# Reading a Minibinder Interface on Phosphoglycolate Phosphatase

Our target is phosphoglycolate phosphatase from Lawsonella. The site combines an exposed β-strand edge with the helices on either side.

Target sequence: MRGLIIDYAGVLEGPGADAESWKLLLSELRMNGIGIAVLTNIDSFDVPADLARWKETGYVDEIVMSSEIGVEKPDFEAFYAACRALGEDHKDCVCVDDSIENIHAAVRAGLIGVLYTAYDRTEAELRPLFNLH

Starting minibinder: RRRIVMSGTFGGPDPDVLDAFFEESEALEAEVLEAGLSREEADAAFAALKAKYNSEENRMRVDFVLKED

In silico complex, binder last:
Amino acid sequence: MRGLIIDYAGVLEGPGADAESWKLLLSELRMNGIGIAVLTNIDSFDVPADLARWKETGYVDEIVMSSEIGVEKPDFEAFYAACRALGEDHKDCVCVDDSIENIHAAVRAGLIGVLYTAYDRTEAELRPLFNLH
Amino acid sequence: RRRIVMSGTFGGPDPDVLDAFFEESEALEAEVLEAGLSREEADAAFAALKAKYNSEENRMRVDFVLKED
Repeated sequence: MRGLIIDYAGVLEGPGADAESWKLLLSELRMNGIGIAVLTNIDSFDVPADLARWKETGYVDEIVMSSEIGVEKPDFEAFYAACRALGEDHKDCVCVDDSIENIHAAVRAGLIGVLYTAYDRTEAELRPLFNLH
Repeated sequence: RRRIVMSGTFGGPDPDVLDAFFEESEALEAEVLEAGLSREEADAAFAALKAKYNSEENRMRVDFVLKED
């Protein structure tokens, strides 16, 4: 796989998130040439400061907000826009999201879907997909 | 209070297989929660659903955990 499309709310931030562990894994993925994009449904015209910091500090390559692109998850175009932001074909991308509806849509759109429930379980699912050990 | 936590990886299953899975899992979840299946009944039903869908051919690996508060 070539790209990771990752949700912000409930995955990188909020209850059940493990931001420090995510920073380690995302850094390892990027060192292995994997593109990282955040895809978030958000009405704000401004990037939230905490979210912007993930890109500014080098953990995330792209931030894709529904307000910027005019569509939102679970619309297929939201996933395609995130993949295009990375310059990757959607069939080479993995989507991580805590919403069953969003994962269902991502998989129908041709991405690999990983339903987020806990960091450790998700890491164990992602490592083989990206050939990490 | 009882809830069902689903986790899994969906590696590009056939769209009809994917749609059938989500429809069946949603119906089973409703039955477990609304009909009040015992833990043993719920575990057996989840095992049957996993046996039907979890395969290399379907490109799916899913799991279910019944949690009680």

None of these binders has been made or tested, so every structure and outcome is computed.

The binder has 69 residues, and any higher residue number belongs to the target. The binder's first strand pairs with the target's through backbone hydrogen bonds, Gly8 to Leu115 and Phe10 to Gly113, while its first helix lies against Ile100, His104, Val107 and Arg108. Each candidate is built from, and compared with, the best design so far: the baseline.

## The paired strand and the helix beside it

Binder Thr9 rests against target Val114. Going by predicted binding, do we keep or toss p.Thr9Val?

Keep; binding improves, and this becomes the baseline. Valine retains Val114 and also reaches Glu125 and Leu129. Trading a hydroxyl for a methyl preserves the branched shape and probably suits this largely nonpolar patch.

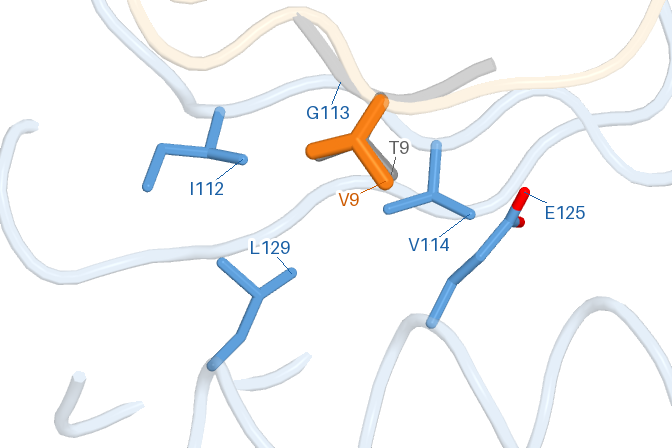
The p.Thr9Val site, with the old side chain gray, the new one orange, and target residues including Val114, Glu125 and Leu129 blue. Only one of the repeated predictions is pictured each time, with dashes for its possible hydrogen bonds; the discussion ignores those that don't recur across predictions.

Val5 lies against target Thr117, and Gly12, in the loop after the strand, grazes Val107. Is p.Val5Glu with p.Gly12Asn favourable or unfavourable for binding?

Favourable, by prediction, and both carry forward. Glu5 only brushes Thr117 here, though it settles against it in later models, and Asn12 finds no lasting partner. These contacts neither explain the gain nor show which mutation earns it.

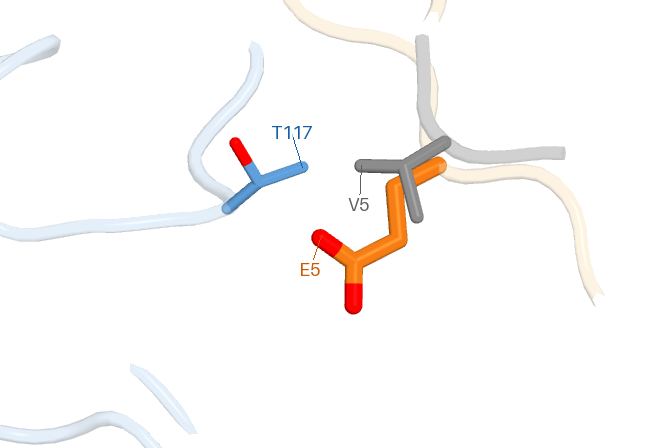
The p.Val5Glu site beside target Thr117.

On the helix, Asp19 hydrogen-bonds to target His104 and forms a salt bridge with Arg108. Is binding lower or higher after p.Asp19Glu?

Higher in the model, so Glu19 joins the baseline. Both interactions persist, and the extra methylene may let the carboxylate meet its partners with less strain.

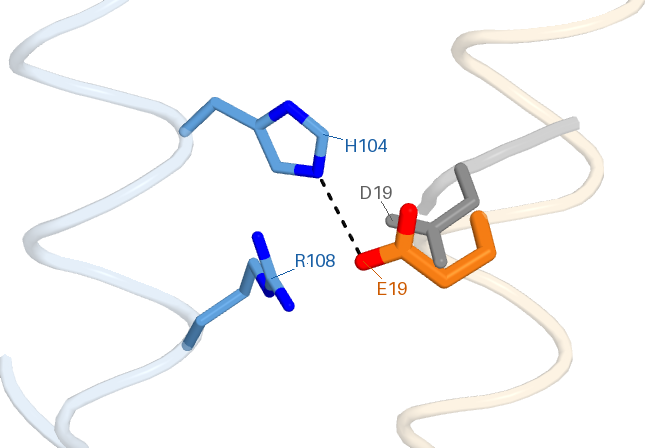
The p.Asp19Glu site with target His104 and Arg108.

In this baseline, Glu5 contacts target Thr117 and Met6 contacts Leu115. Which binds more strongly, the baseline or a candidate carrying p.Glu5Asn and p.Met6Leu?

The baseline is predicted to, and it stays. Leu6 touches Ile100 as well as Leu115, while Asn5 hardly reaches Thr117. The cost could lie in losing either glutamate's reach and charge or methionine's flexibility.

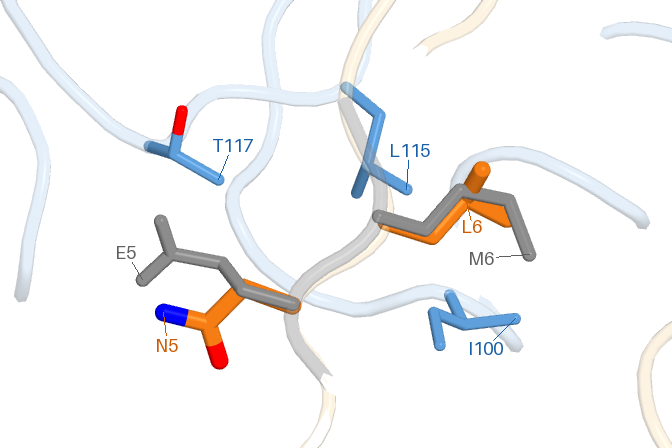
The p.Met6Leu and p.Glu5Asn sites with target Ile100, Leu115 and Thr117.

Now p.Glu5Phe and p.Glu19Phe replace the acid beside Thr117 and the acid holding His104 and Arg108. Keep or toss?

Toss; predicted binding worsens sharply, and the binder cannot be placed reliably. Phenylalanine cannot reproduce Glu19's hydrogen bond or salt bridge, a plausible cause, although position 5 may contribute.

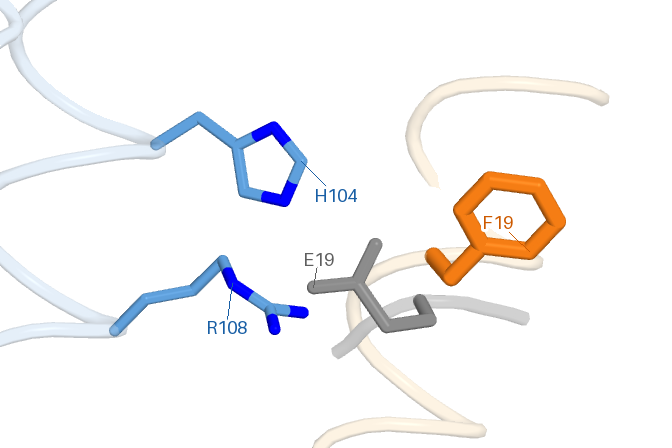
The p.Glu19Phe site with target His104 and Arg108.

Glu5 sits on Thr117, and Val9 now sits on Val114 and Glu125. Would you call p.Glu5Ile with p.Val9Ile favourable or unfavourable?

Strongly unfavourable for computed binding. Ile5 keeps Thr117, but Ile9 keeps only Glu125. Binder Pro13 also leaves Val107, and Asp63, on the binder's second strand, stops packing against Arg121. Extra bulk at position 9 may shift the strand, though neither mutation is tried alone.

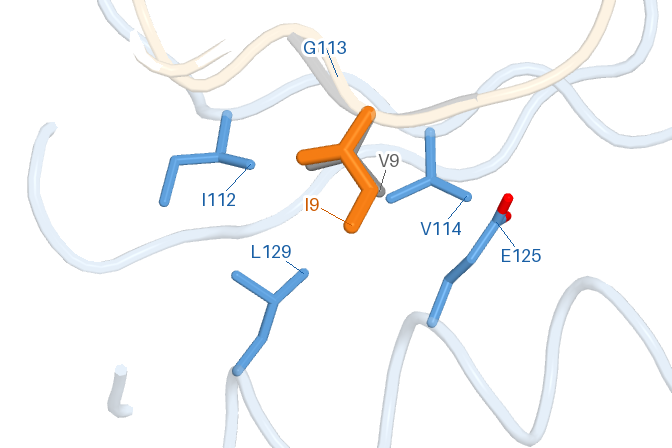
The p.Val9Ile site with target Val114, Glu125 and Leu129.

## The middle of the strand

Ser7 nestles against target Thr117 and Arg121, hydrogen-bonding to the arginine. Does p.Ser7His lower or raise binding?

It lowers predicted binding greatly. Histidine touches and hydrogen-bonds to both residues, yet Asp63 loses its packing against Arg121. The ring may disturb the arrangement around the arginine, so an added hydrogen bond need not be a net gain.

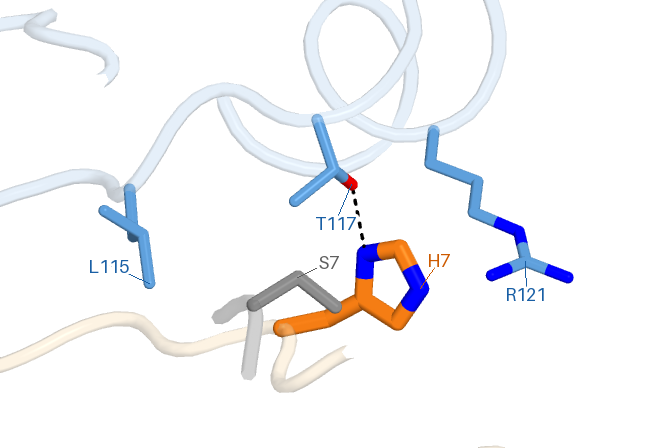
The p.Ser7His site with target Leu115, Thr117 and Arg121.

How does p.Ser7Tyr, replacing that same hydrogen-bonded serine, rank against the baseline?

The baseline is expected to bind more strongly, though by less than it does over histidine. Tyrosine lies against Thr117 and Arg121 without the hydrogen bond, which may account for the loss.

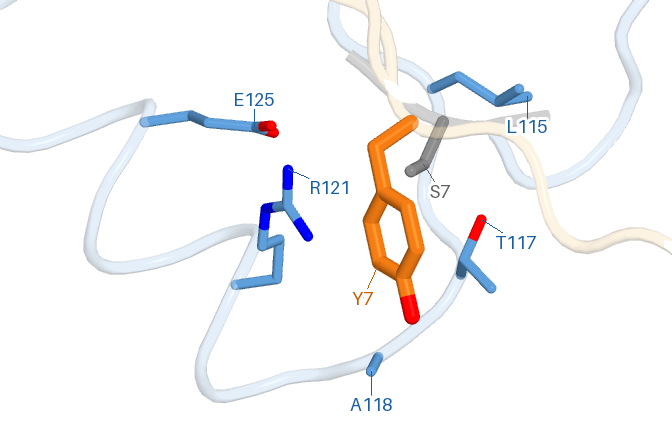
The p.Ser7Tyr site with target Thr117, Ala118, Arg121 and Glu125.

Phe10 presses its ring onto target Ile103 and Val107 while its backbone pairs with Gly113. Is p.Phe10Tyr one to keep or toss?

Toss; modelled binding is far weaker. The backbone bond and the Ile103 contact survive, but the residue exchanges Val107 for Ile100 and Gly113. Asn12 gains Gly110, while packing is lost between Met6 and Leu115, Ser7 and Arg121, and Pro13 and Val107. Accommodating a hydroxyl in this greasy patch probably displaces the binder.

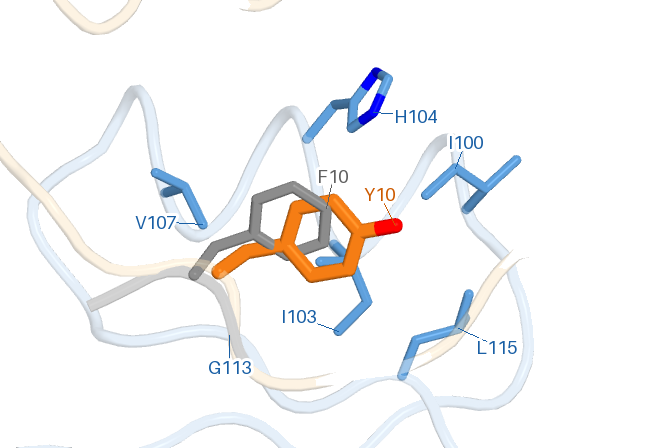
The p.Phe10Tyr site with target Ile100, Ile103, Val107 and Gly113.

Gly8 holds target Leu115 through its backbone alone. Is p.Gly8Trp favourable or unfavourable?

Very unfavourable, the prediction says. Tryptophan keeps that bond and leans on Ile100 and Leu115, Met6 gains a backbone hydrogen bond to Thr117, and binder Arg61 forms a salt bridge with Glu125. However, Ser7 loses its Thr117 contact and its bond to Arg121, and Asp63 no longer packs against that arginine. The bulky ring seems to fit at its neighbours' expense.

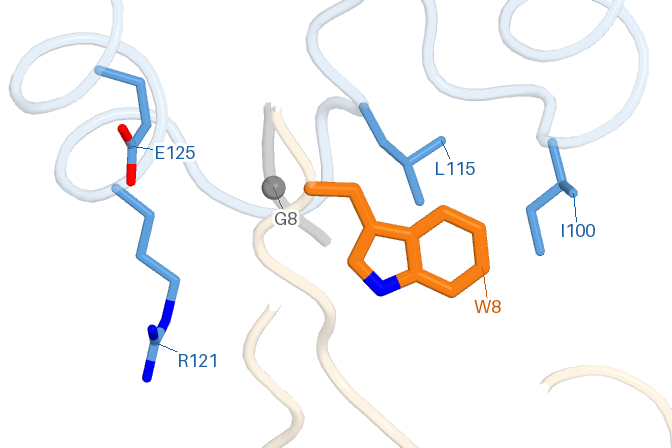
The p.Gly8Trp site with target Ile100, Leu115, Arg121 and Glu125.

Ser7 bonds to Arg121, while Phe22, on the helix, covers Ile100 and His104. Which binds more strongly, p.Ser7Asp with p.Phe22Met or the baseline?

The baseline, as computed. Asp7 forms a salt bridge with Arg121, Met22 keeps both of the ring's partners, Phe10 gains Ile100, and Arg61 pairs with Glu125. But position 7 loses Thr117, and Asp63 loses its packing on Arg121. The two aspartates may compete for the arginine, or methionine may cover the helix less well.

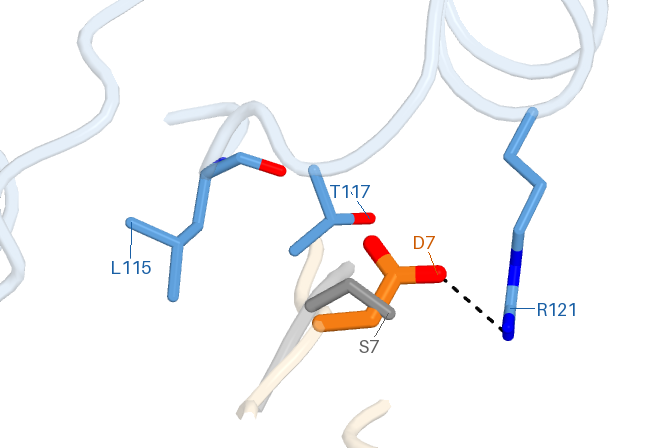
The p.Ser7Asp site with target Leu115, Thr117 and Arg121.

With p.Ser7Val, a strand-favouring residue takes serine's place against Thr117 and Arg121. Do we keep it or toss it?

Toss; expected binding falls steeply, and no dependable bound arrangement emerges. Valine lacks the hydroxyl, and its branch may crowd the site, but we have no contacts to check this against.

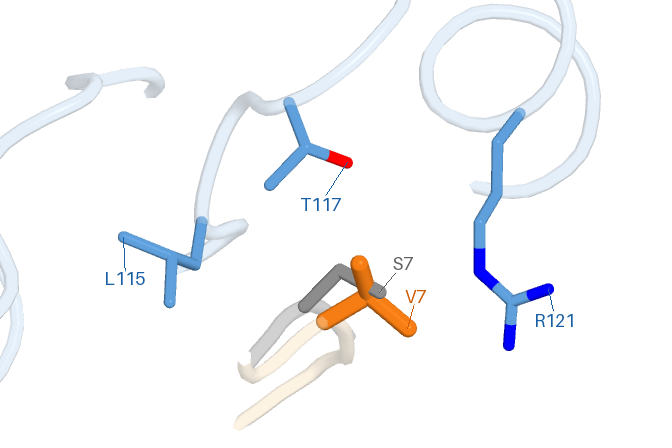
The p.Ser7Val site with target Leu115, Thr117 and Arg121.

Leucine branches farther from the backbone. Is binding lower or higher when p.Ser7Leu puts it beside those same two residues?

Much lower in the prediction. Leucine touches both and Arg61 pairs with Glu125, but Arg121 loses the serine hydrogen bond and the Asp63 packing. Nonpolar contact apparently cannot replace serine's compact, polar fit.

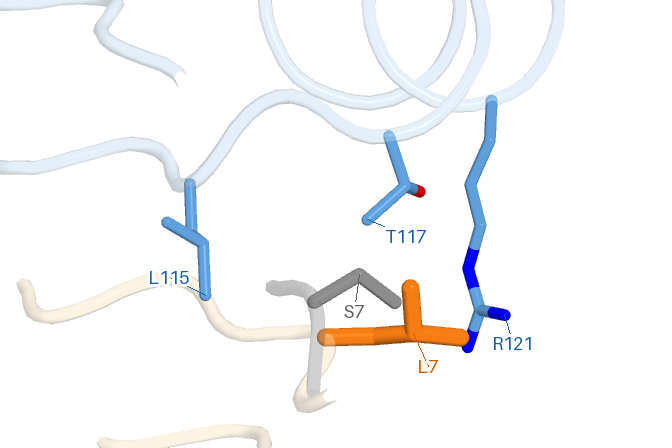
The p.Ser7Leu site with target Leu115, Thr117 and Arg121.

## The nonpolar face and the adjoining loop

Return to Phe22, spread over target Ile100 and His104. Where does p.Phe22Ala rank against the baseline?

Far below it in predicted binding, with no trustworthy placement of the binder. A lone methyl presumably leaves bare the surface that the ring covers.

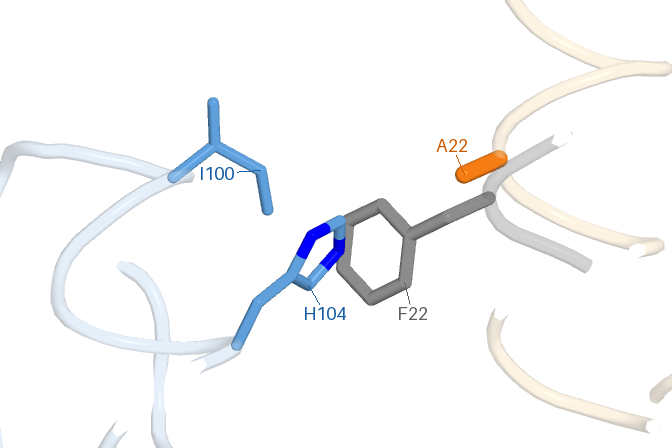
The p.Phe22Ala site with target Ile100 and His104.

Loop residue Asn12 has no consistent target contact. Keep or toss p.Asn12Phe?

Toss; computed binding is much worse. The ring reaches Gly110, Leu111 and Ile112, and Arg61 pairs with Glu125, but Asp63's packing on Arg121 disappears again. The new contacts do not explain the drop, though seating the ring may tilt the binder.

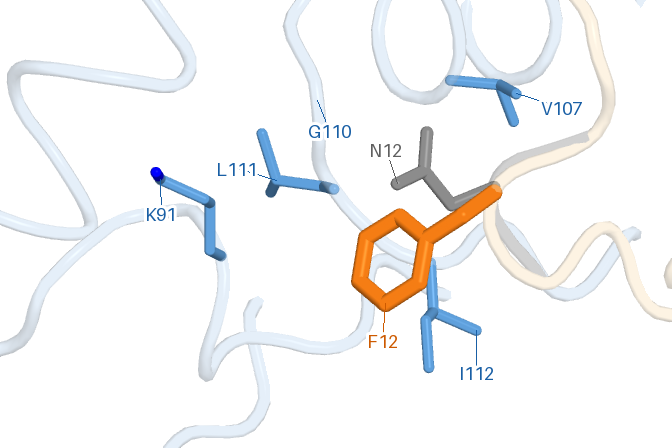
The p.Asn12Phe site with target Gly110, Leu111 and Ile112.

Ser7 bonds to Arg121, and Phe10 rests on Ile103 and Val107. Are p.Ser7Thr and p.Phe10Tyr together favourable or unfavourable?

Highly unfavourable in the model, which yields no convincing complex. Since p.Phe10Tyr is already very costly alone, we cannot tell whether threonine is tolerated.

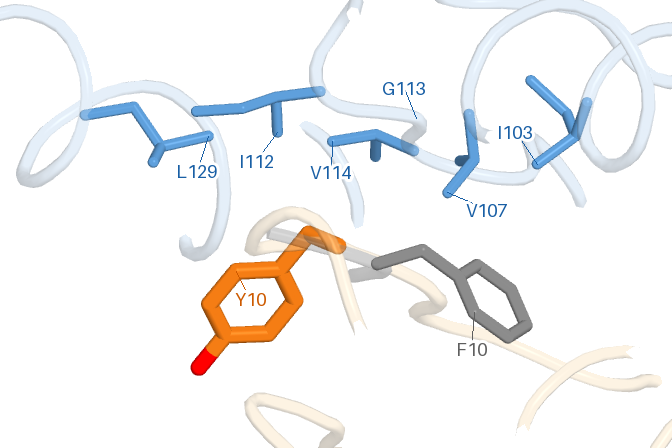
The p.Phe10Tyr site with target Ile103, Val107, Gly113 and Val114.

Met6 lies along target Leu115. Is binding lower or higher after p.Met6Tyr?

Far lower, by prediction, and the binder's position becomes uncertain. A rigid ring with a polar tip may not fit where a flexible, nonpolar chain does.

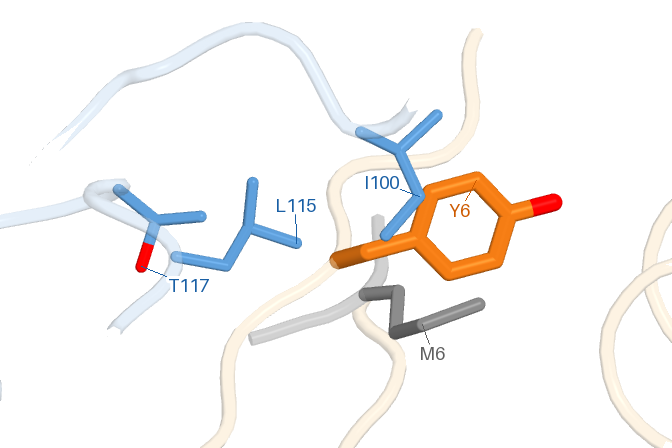
The p.Met6Tyr site with target Ile100, Leu115 and Thr117.

Consider p.Phe22Thr, which replaces the ring over Ile100 and His104 with a short, branched side chain. Which binds more strongly, candidate or baseline?

The baseline, by a wide predicted margin; the candidate finds no reliable fit. Like alanine, threonine is probably too small to cover this patch, and it is also less suited to a helix.

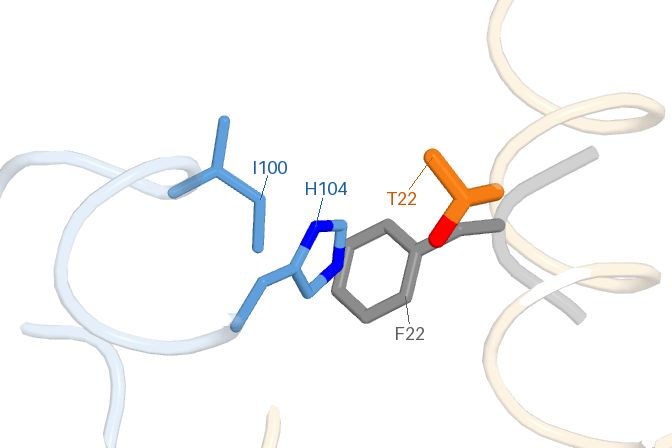
The p.Phe22Thr site with target Ile100 and His104.

## The whole interface

The best design carries p.Val5Glu, p.Thr9Val, p.Gly12Asn and p.Asp19Glu. It is predicted to bind far better than the starting design, with a confidently modelled interface.

Final sequence: RRRIEMSGVFGNPDPDVLEAFFEESEALEAEVLEAGLSREEADAAFAALKAKYNSEENRMRVDFVLKED

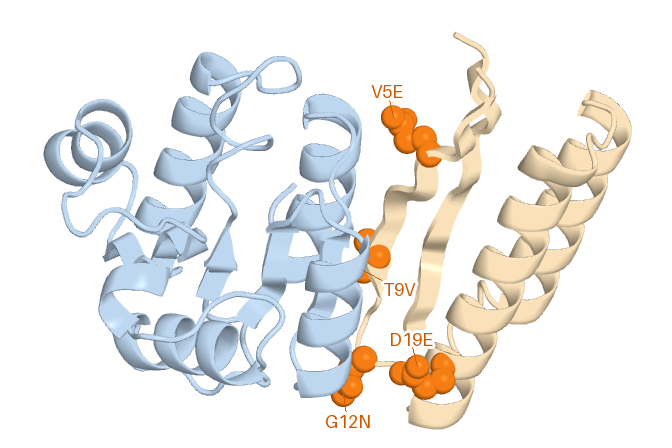
The final complex, with the target pale blue, the binder pale orange, and side chains that differ from the start as orange spheres.

So what does this target want? The predictions favour a strand paired with target Gly113 and Leu115, carrying flexible Met6, small polar Ser7, glycine at position 8, compact nonpolar Val9, and Phe10 against Ile103 and Val107. Target Arg121 is held by both Ser7 and a salt bridge from Asp63, and many candidates with weaker predicted binding disturb the packing there.

On the binder's helix, they favour Glu19 reaching His104 and Arg108, and a large nonpolar side chain, Phe22, over Ile100 and His104. Pro13 and Leu18 complete the packing around Val107, though neither is varied. Polar Glu5 and Asn12 are favoured as a pair.

The predictions argue against replacing Ser7, adding a hydroxyl to Phe10, shrinking Phe22, or placing aromatic rings at positions 6, 8 and 12. New contacts appear to be a poor trade here when they unsettle existing ones.